# Reading a minibinder interface on DCAF7

The target is DDB1- and CUL4-associated factor 7 (DCAF7), and the starting design is a 63-residue minibinder. Every structure and binding effect described here is computed, with nothing measured.

Target sequence: MTGQVLGRVNLVNGHVKTQLIAHDKEVYDIAFSRAGGGKDMFASVGVDGSVRMFDLRHLEHSTIIYEDPQHHPLLRLAWNKQDPNYLATFAMDASEVIILDVRSPCAPVARLNNHRACVNGIAWAPHSSCHICTAADDHQALIWDIQQMPRAIEDPILAYTAEGEINQIQWACTQPDWIAICYNNCLEILRV

Starting design: MIDFEKIIKALKEQGIDADHLKVEDDSESVQAELIAKLLDVLSESSLTATIDEDGNVKFKPIN

A model of the two together, with the target as the first chain:
Amino acid sequence: MTGQVLGRVNLVNGHVKTQLIAHDKEVYDIAFSRAGGGKDMFASVGVDGSVRMFDLRHLEHSTIIYEDPQHHPLLRLAWNKQDPNYLATFAMDASEVIILDVRSPCAPVARLNNHRACVNGIAWAPHSSCHICTAADDHQALIWDIQQMPRAIEDPILAYTAEGEINQIQWACTQPDWIAICYNNCLEILRV
Amino acid sequence: MIDFEKIIKALKEQGIDADHLKVEDDSESVQAELIAKLLDVLSESSLTATIDEDGNVKFKPIN
């Protein structure tokens, strides 16, 4: 084990100036909170299976808000665009997406379990705190409504089947009715 | 992997305003932001895009 946590991240215009190891091992993704104008808080995930939250004003302090019980690597994360208390993440090779509340660390507040293959992407809706989309190797893009949390979220509200494994998904910045999926050499847009 | 620079160039060649779309690096967060902005442009133009075997961009109307 040669990974280590670096206590300092220097970010300019959303660009990491130095290679940062914010965890015990390599970092796979970083996301910024929109709170405070998007300049104060970010979270990271990586090989060590943890989600860690950092305050750019006090980088010597970090908070672990989630640790995978078996330390499976966490591949991506997304910060809710309307409610900064919520993050979504998923482990490498997992078919489940978990929702985290930064105020109640340790355990997910919801689990989105419907995909039949590895999840590759997540994105929150730009104008709703309750809608998230997920995409996976099962060719499915799914839209979830999590308004009933903490009640279990049993099924997505919309599903689209692409002609290949979906490796990226994103919600439009200004037009909340639209998502994009990427599979093979195709970028397809979908009205939701 | 989709070559986003080619899609942006093809949009500009069709007279569609895409000057705000920039491919800065390959990091996941930068690509996610680019895809979201590109999605706004494509949805307003009622288009979707593919890249053929020769690397050329083909636009297709949204059904």

The binder lays its second helix across target strands and the loop from Ala172 to Gln175. Along that helix, Glu28 forms a salt bridge, Ile35, Leu39, Leu42 and Ser43 rest against the target, and Asp40 hydrogen-bonds to the loop. Binder Ile2 and Ile62 add contacts from the chain's ends.

Each candidate carries mutations in the binder and is compared with the reference, the best design so far.

## Along the second helix

Problem: Ile2 touches target Cys182 and Asn185 through Leu187, Ile35 touches target Gln168, Gln170 and Cys182, and Ser43 meets target Trp178. What does I2S+I35V+S43N do?

Solution: It underperforms in silico, with no reliable placement on the target. Shrinking two hydrophobic contacts may be responsible, but the three effects cannot be separated.

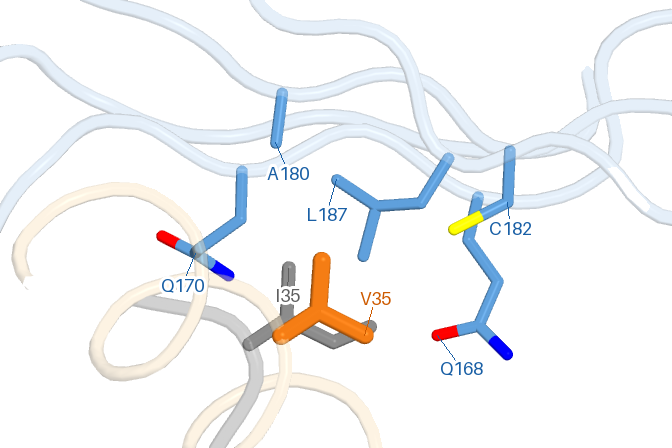
I35V overlaid on the reference pose near target Gln168, Gln170 and Cys182, with the old side chain gray, the new one orange and target residues blue. Each close-up shows one of several predicted models, with close polar atoms joined by dashes; the discussion ignores those that don't recur across predictions.

Problem: Asp25 has no steady partner, Glu28 pairs with target Arg76, and Glu44 grazes target Gln175. How does D25V+E28L+E44D fare?

Solution: The calculation disfavors it and finds no convincing pose, leaving no contacts to explain why.

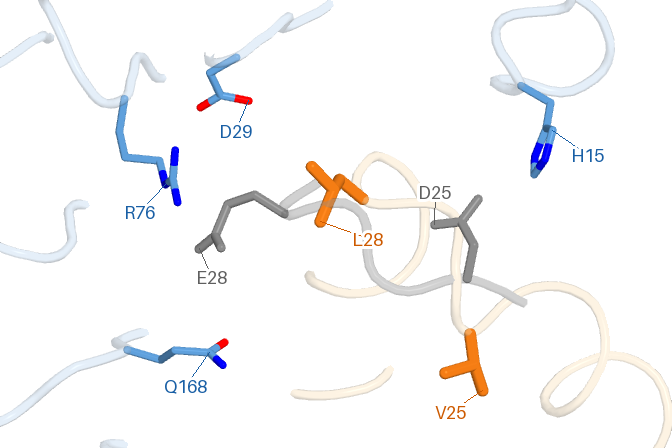
E28L and D25V overlaid on the reference pose near target His15, Asp29 and Arg76.

Problem: Ala36 lightly touches target Gln170 and Cys173. Does A36S matter?

Solution: The score is about level. Serine only brushes target Trp171, Ala172 and Cys173, so its hydroxyl apparently adds little.

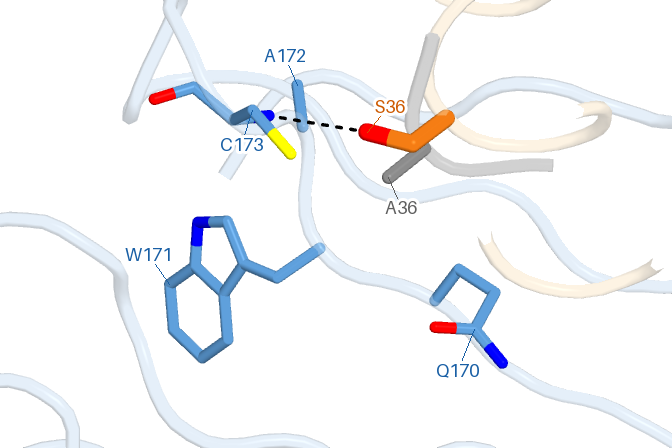
A36S beside target Gln170 through Cys173.

Problem: What about D25N+E28A+E44D, which changes partnerless Asp25, Glu28 at target Arg76, and Glu44 near target Gln175?

Solution: Predicted binding is essentially unchanged. Ala28 hardly reaches target Arg76, suggesting that the salt bridge is dispensable.

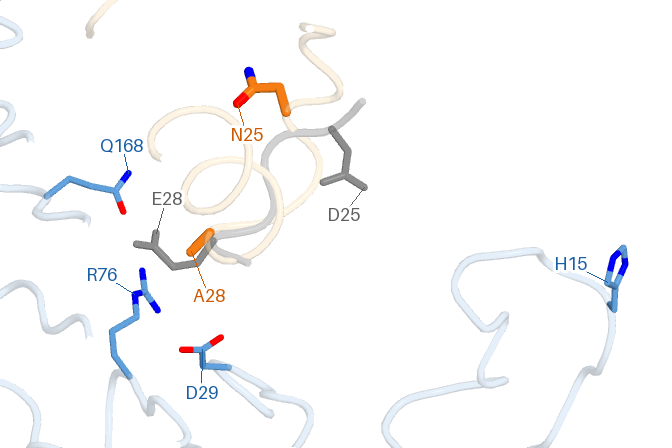
E28A and D25N near target His15, Asp29 and Arg76.

Problem: Asp25 is free, Ala32 skims target Gln170, and Ser43 sits on target Trp178. What follows from D25F+A32V+S43T?

Solution: This candidate is less likely to bind, by the model, which cannot settle on a pose. No single mutation can be blamed.

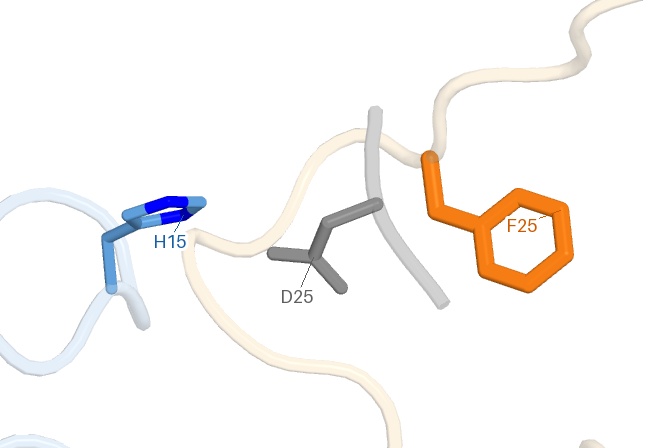
D25F overlaid on the reference pose near target His15.

## Around Trp178 and the target loop

Problem: Ser43 contacts target Trp178. What does S43V do alone?

Solution: It outperforms in silico and becomes the reference. Valine touches target Gln175 as well as Trp178, and a nonpolar side chain probably suits the aromatic ring better than a hydroxyl does.

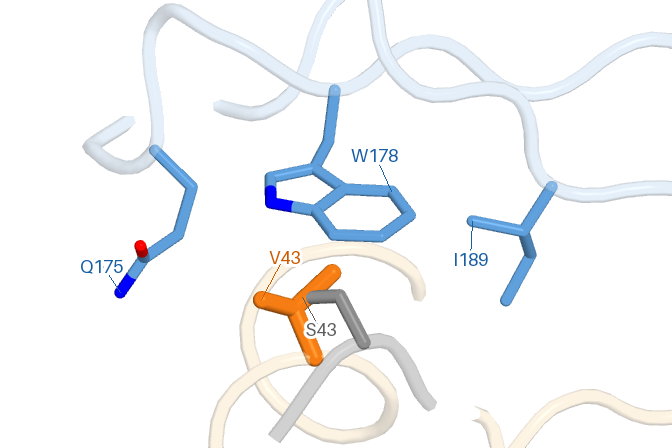
S43V with target Gln175, Trp178 and Ile189.

Problem: Glu28 pairs with target Arg76, Asp40 hydrogen-bonds to target Cys173 through Gln175, and Glu44 skirts the same loop. How does E28D+D40Y+E44R compare?

Solution: It is inferior by the score and has no dependable pose. Tyrosine may disrupt the loop's hydrogen bonds, though this candidate does not isolate that effect.

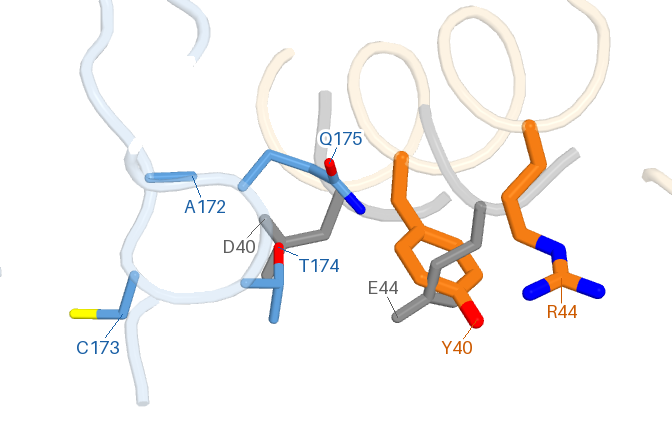
D40Y and E44R by target Ala172 through Gln175.

Problem: Leu39 lies against target Ala172, Trp178, Ile179, Ala180 and Ile189. What happens with L39A?

Solution: The calculation strongly favors it, and it is carried forward. Alanine touches only target Ala172, but binder Phe4 now reaches target Cys182 and Leu187, and binder Gln31 hydrogen-bonds to target Gln168. Leucine may have been propping the helix up, keeping other residues from settling.

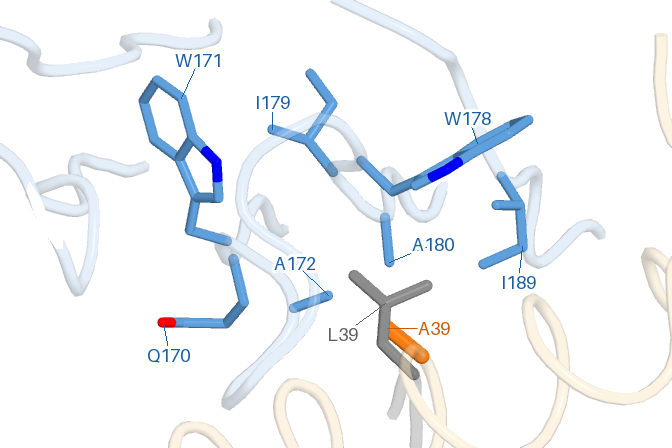
L39A among target Ala172, Trp178, Ala180 and Ile189.

Problem: Glu44 makes only glancing contact with target Gln175. What does E44F change?

Solution: In silico, it performs much like the reference, which stays. The ring leans on target Gln175 while binder Asp40 stops doing so, perhaps an even trade.

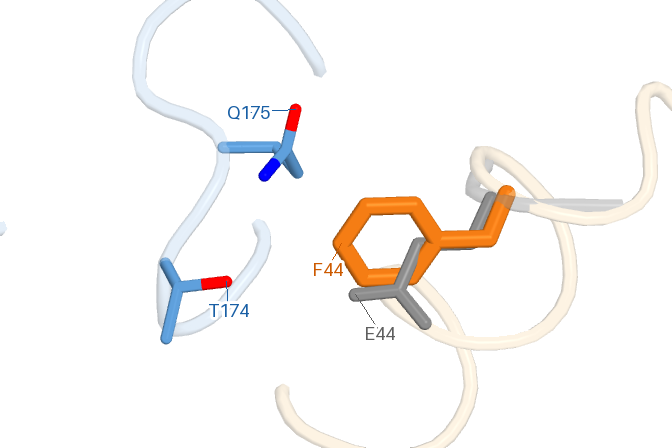
E44F near target Thr174 and Gln175.

## The Leu187 strand and neighboring contacts

Problem: Ile2 rests on target Cys182, Asn185, Cys186 and Leu187. How does I2Y fare?

Solution: It is predicted to impair binding. Tyrosine hydrogen-bonds to the target backbone from Asn185 to Leu187 but leaves Cys182, and binder Leu42 loses target Leu187. The new bonds seem not to repay the lost packing.

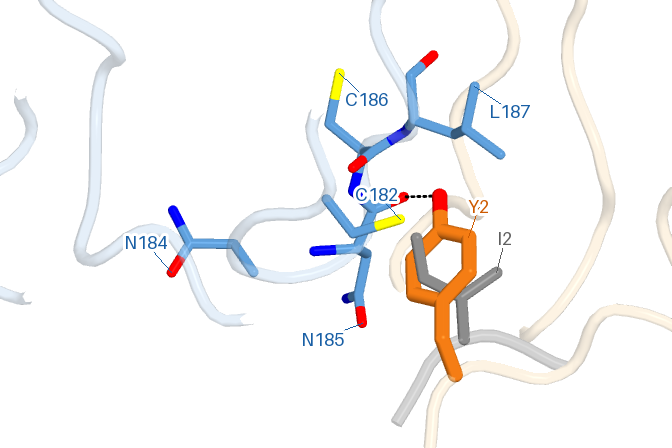
I2Y beside target Cys182 and Asn184 through Leu187.

Problem: Asp40 nestles against target Ala172 through Gln175, hydrogen-bonding to the loop's backbone and to Thr174. What is the effect of D40S?

Solution: The candidate underperforms in silico. Serine still makes hydrogen bonds, but the packing disappears and binder Ala36 loses target Cys173. Aspartate's reach and charge probably fit this loop better.

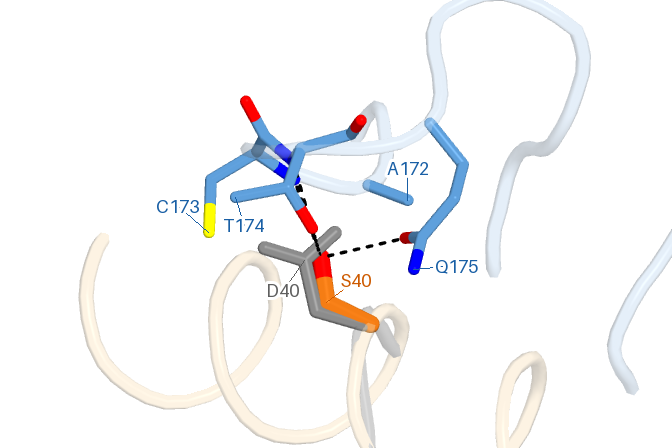
D40S at target Ala172 through Gln175.

Problem: Leu42 spans target Leu187 and Ile189. What does L42V do?

Solution: It is far less likely to bind, by the model. Valine keeps only target Ile189, the binder shifts, and binder Phe4 loses target Cys182 and Leu187. Leucine's length appears to hold this hydrophobic cluster together.

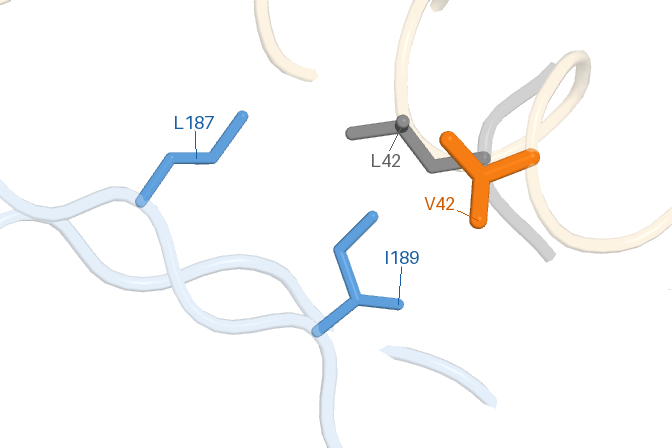
L42V against target Leu187 and Ile189.

Problem: Ile7 grazes target Leu187, Ala32 sits against target Gln170, and Ile62 covers target Trp178 and Ile189. How does I7W+A32L+I62V compare?

Solution: It is markedly inferior by the score, with no credible pose. Crowding by the two larger side chains is plausible but untested separately.

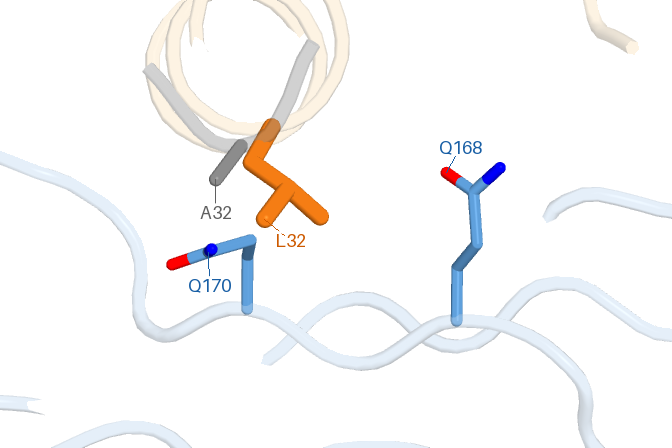
A32L near target Gln168 and Gln170.

## The Gln168 surface, Arg76 and the rim

Problem: Ile35 contacts target Gln168 and Gln170. What comes of I35Y?

Solution: The calculation disfavors it. Tyrosine touches more of the target and hydrogen-bonds to the backbone of target Ala180, yet binder Phe4 loses target Cys182 and Leu187, and binder Glu28 no longer packs against target Arg76. The rigid ring may displace its neighbors.

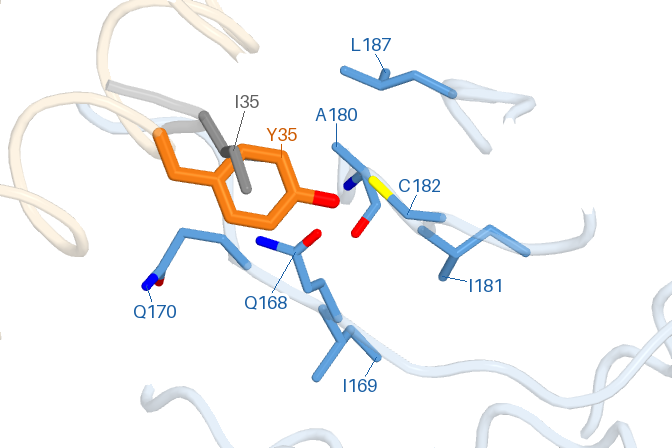
I35Y among target Gln168, Gln170, Ala180, Cys182 and Leu187.

Problem: Glu28 lies against target Arg76 and forms a salt bridge with it. What does E28P do?

Solution: It is predicted to improve binding and becomes the reference. Proline gives up the salt bridge and packs against target Asp29 and Arg76. Its compact ring may fit that surface while steadying the beginning of the helix.

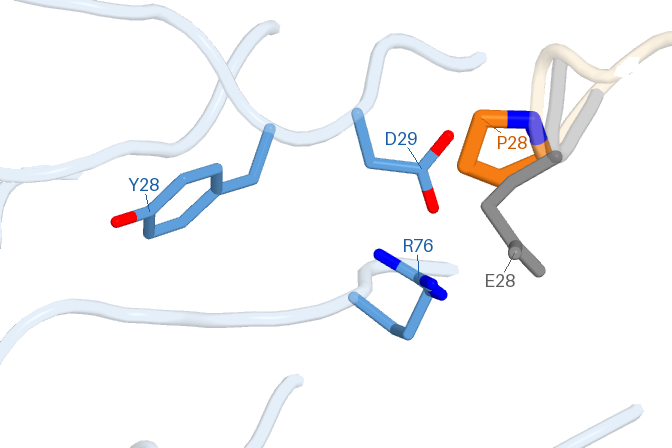
E28P with target Tyr28, Asp29 and Arg76.

Problem: Lys37 just reaches target Cys173. Does K37R make a difference?

Solution: The calculation has no real preference, so lysine stays. Arginine keeps the same charge and the same marginal contact.

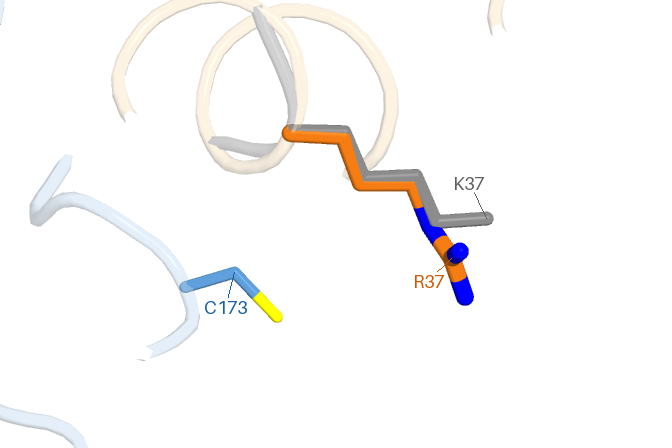
K37R near target Cys173.

Problem: Gln31 now only brushes target Gln168, Ile35 contacts target Gln168 and Gln170, and Thr50 skims target Asn185 and Cys186. How does Q31R+I35M+T50S fare?

Solution: It is superior by the score and is kept. Arg31 hydrogen-bonds to target Gln168, Met35 spreads over target Gln168 through Gln170 and Ala180 through Cys182, and Ser50 meets target Cys186. Flexible methionine may fill space that tyrosine fit awkwardly, but the credit belongs to the trio.

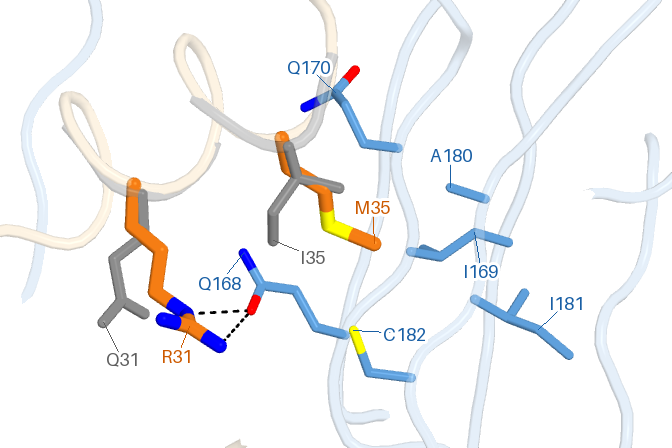
I35M and Q31R by target Gln168 through Gln170 and Ala180 through Cys182.

## What the target wants

The best design carries E28P+Q31R+I35M+L39A+S43V+T50S. It is far superior to the start by the score, and its interface is modelled with confidence.

Final design: MIDFEKIIKALKEQGIDADHLKVEDDSPSVRAELMAKLADVLVESSLTASIDEDGNVKFKPIN

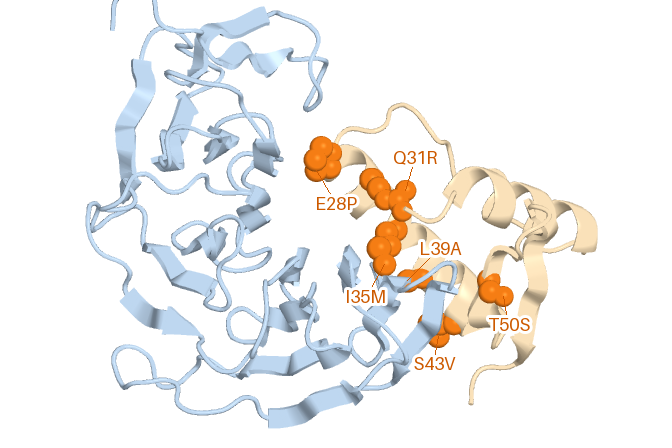
The final complex, with the target pale blue, the binder pale orange and side chains that differ from the start as orange spheres.

The predictions favor a close-fitting second helix, with small alanine at binder position 39, leucine at 42 spanning target Leu187 and Ile189, and nonpolar valine at 43 against target Trp178. They prefer aspartate at 40 for the target loop and proline at 28 beside target Arg76. Arg31 and Met35 are favored together with Ser50.

Binder Ile2, Phe4 and Ile62 supply the flanking hydrophobic contacts, while binder Ala49 and Ile51 make backbone hydrogen bonds to target Leu187 and Asn185. Positions 37 and 44 appear tolerant.

The calculations argue against tyrosine at 2 or 35, leucine at 39, and shortening residue 40 or 42. On this target, an added contact looks useful only when the neighboring residues can keep their fit.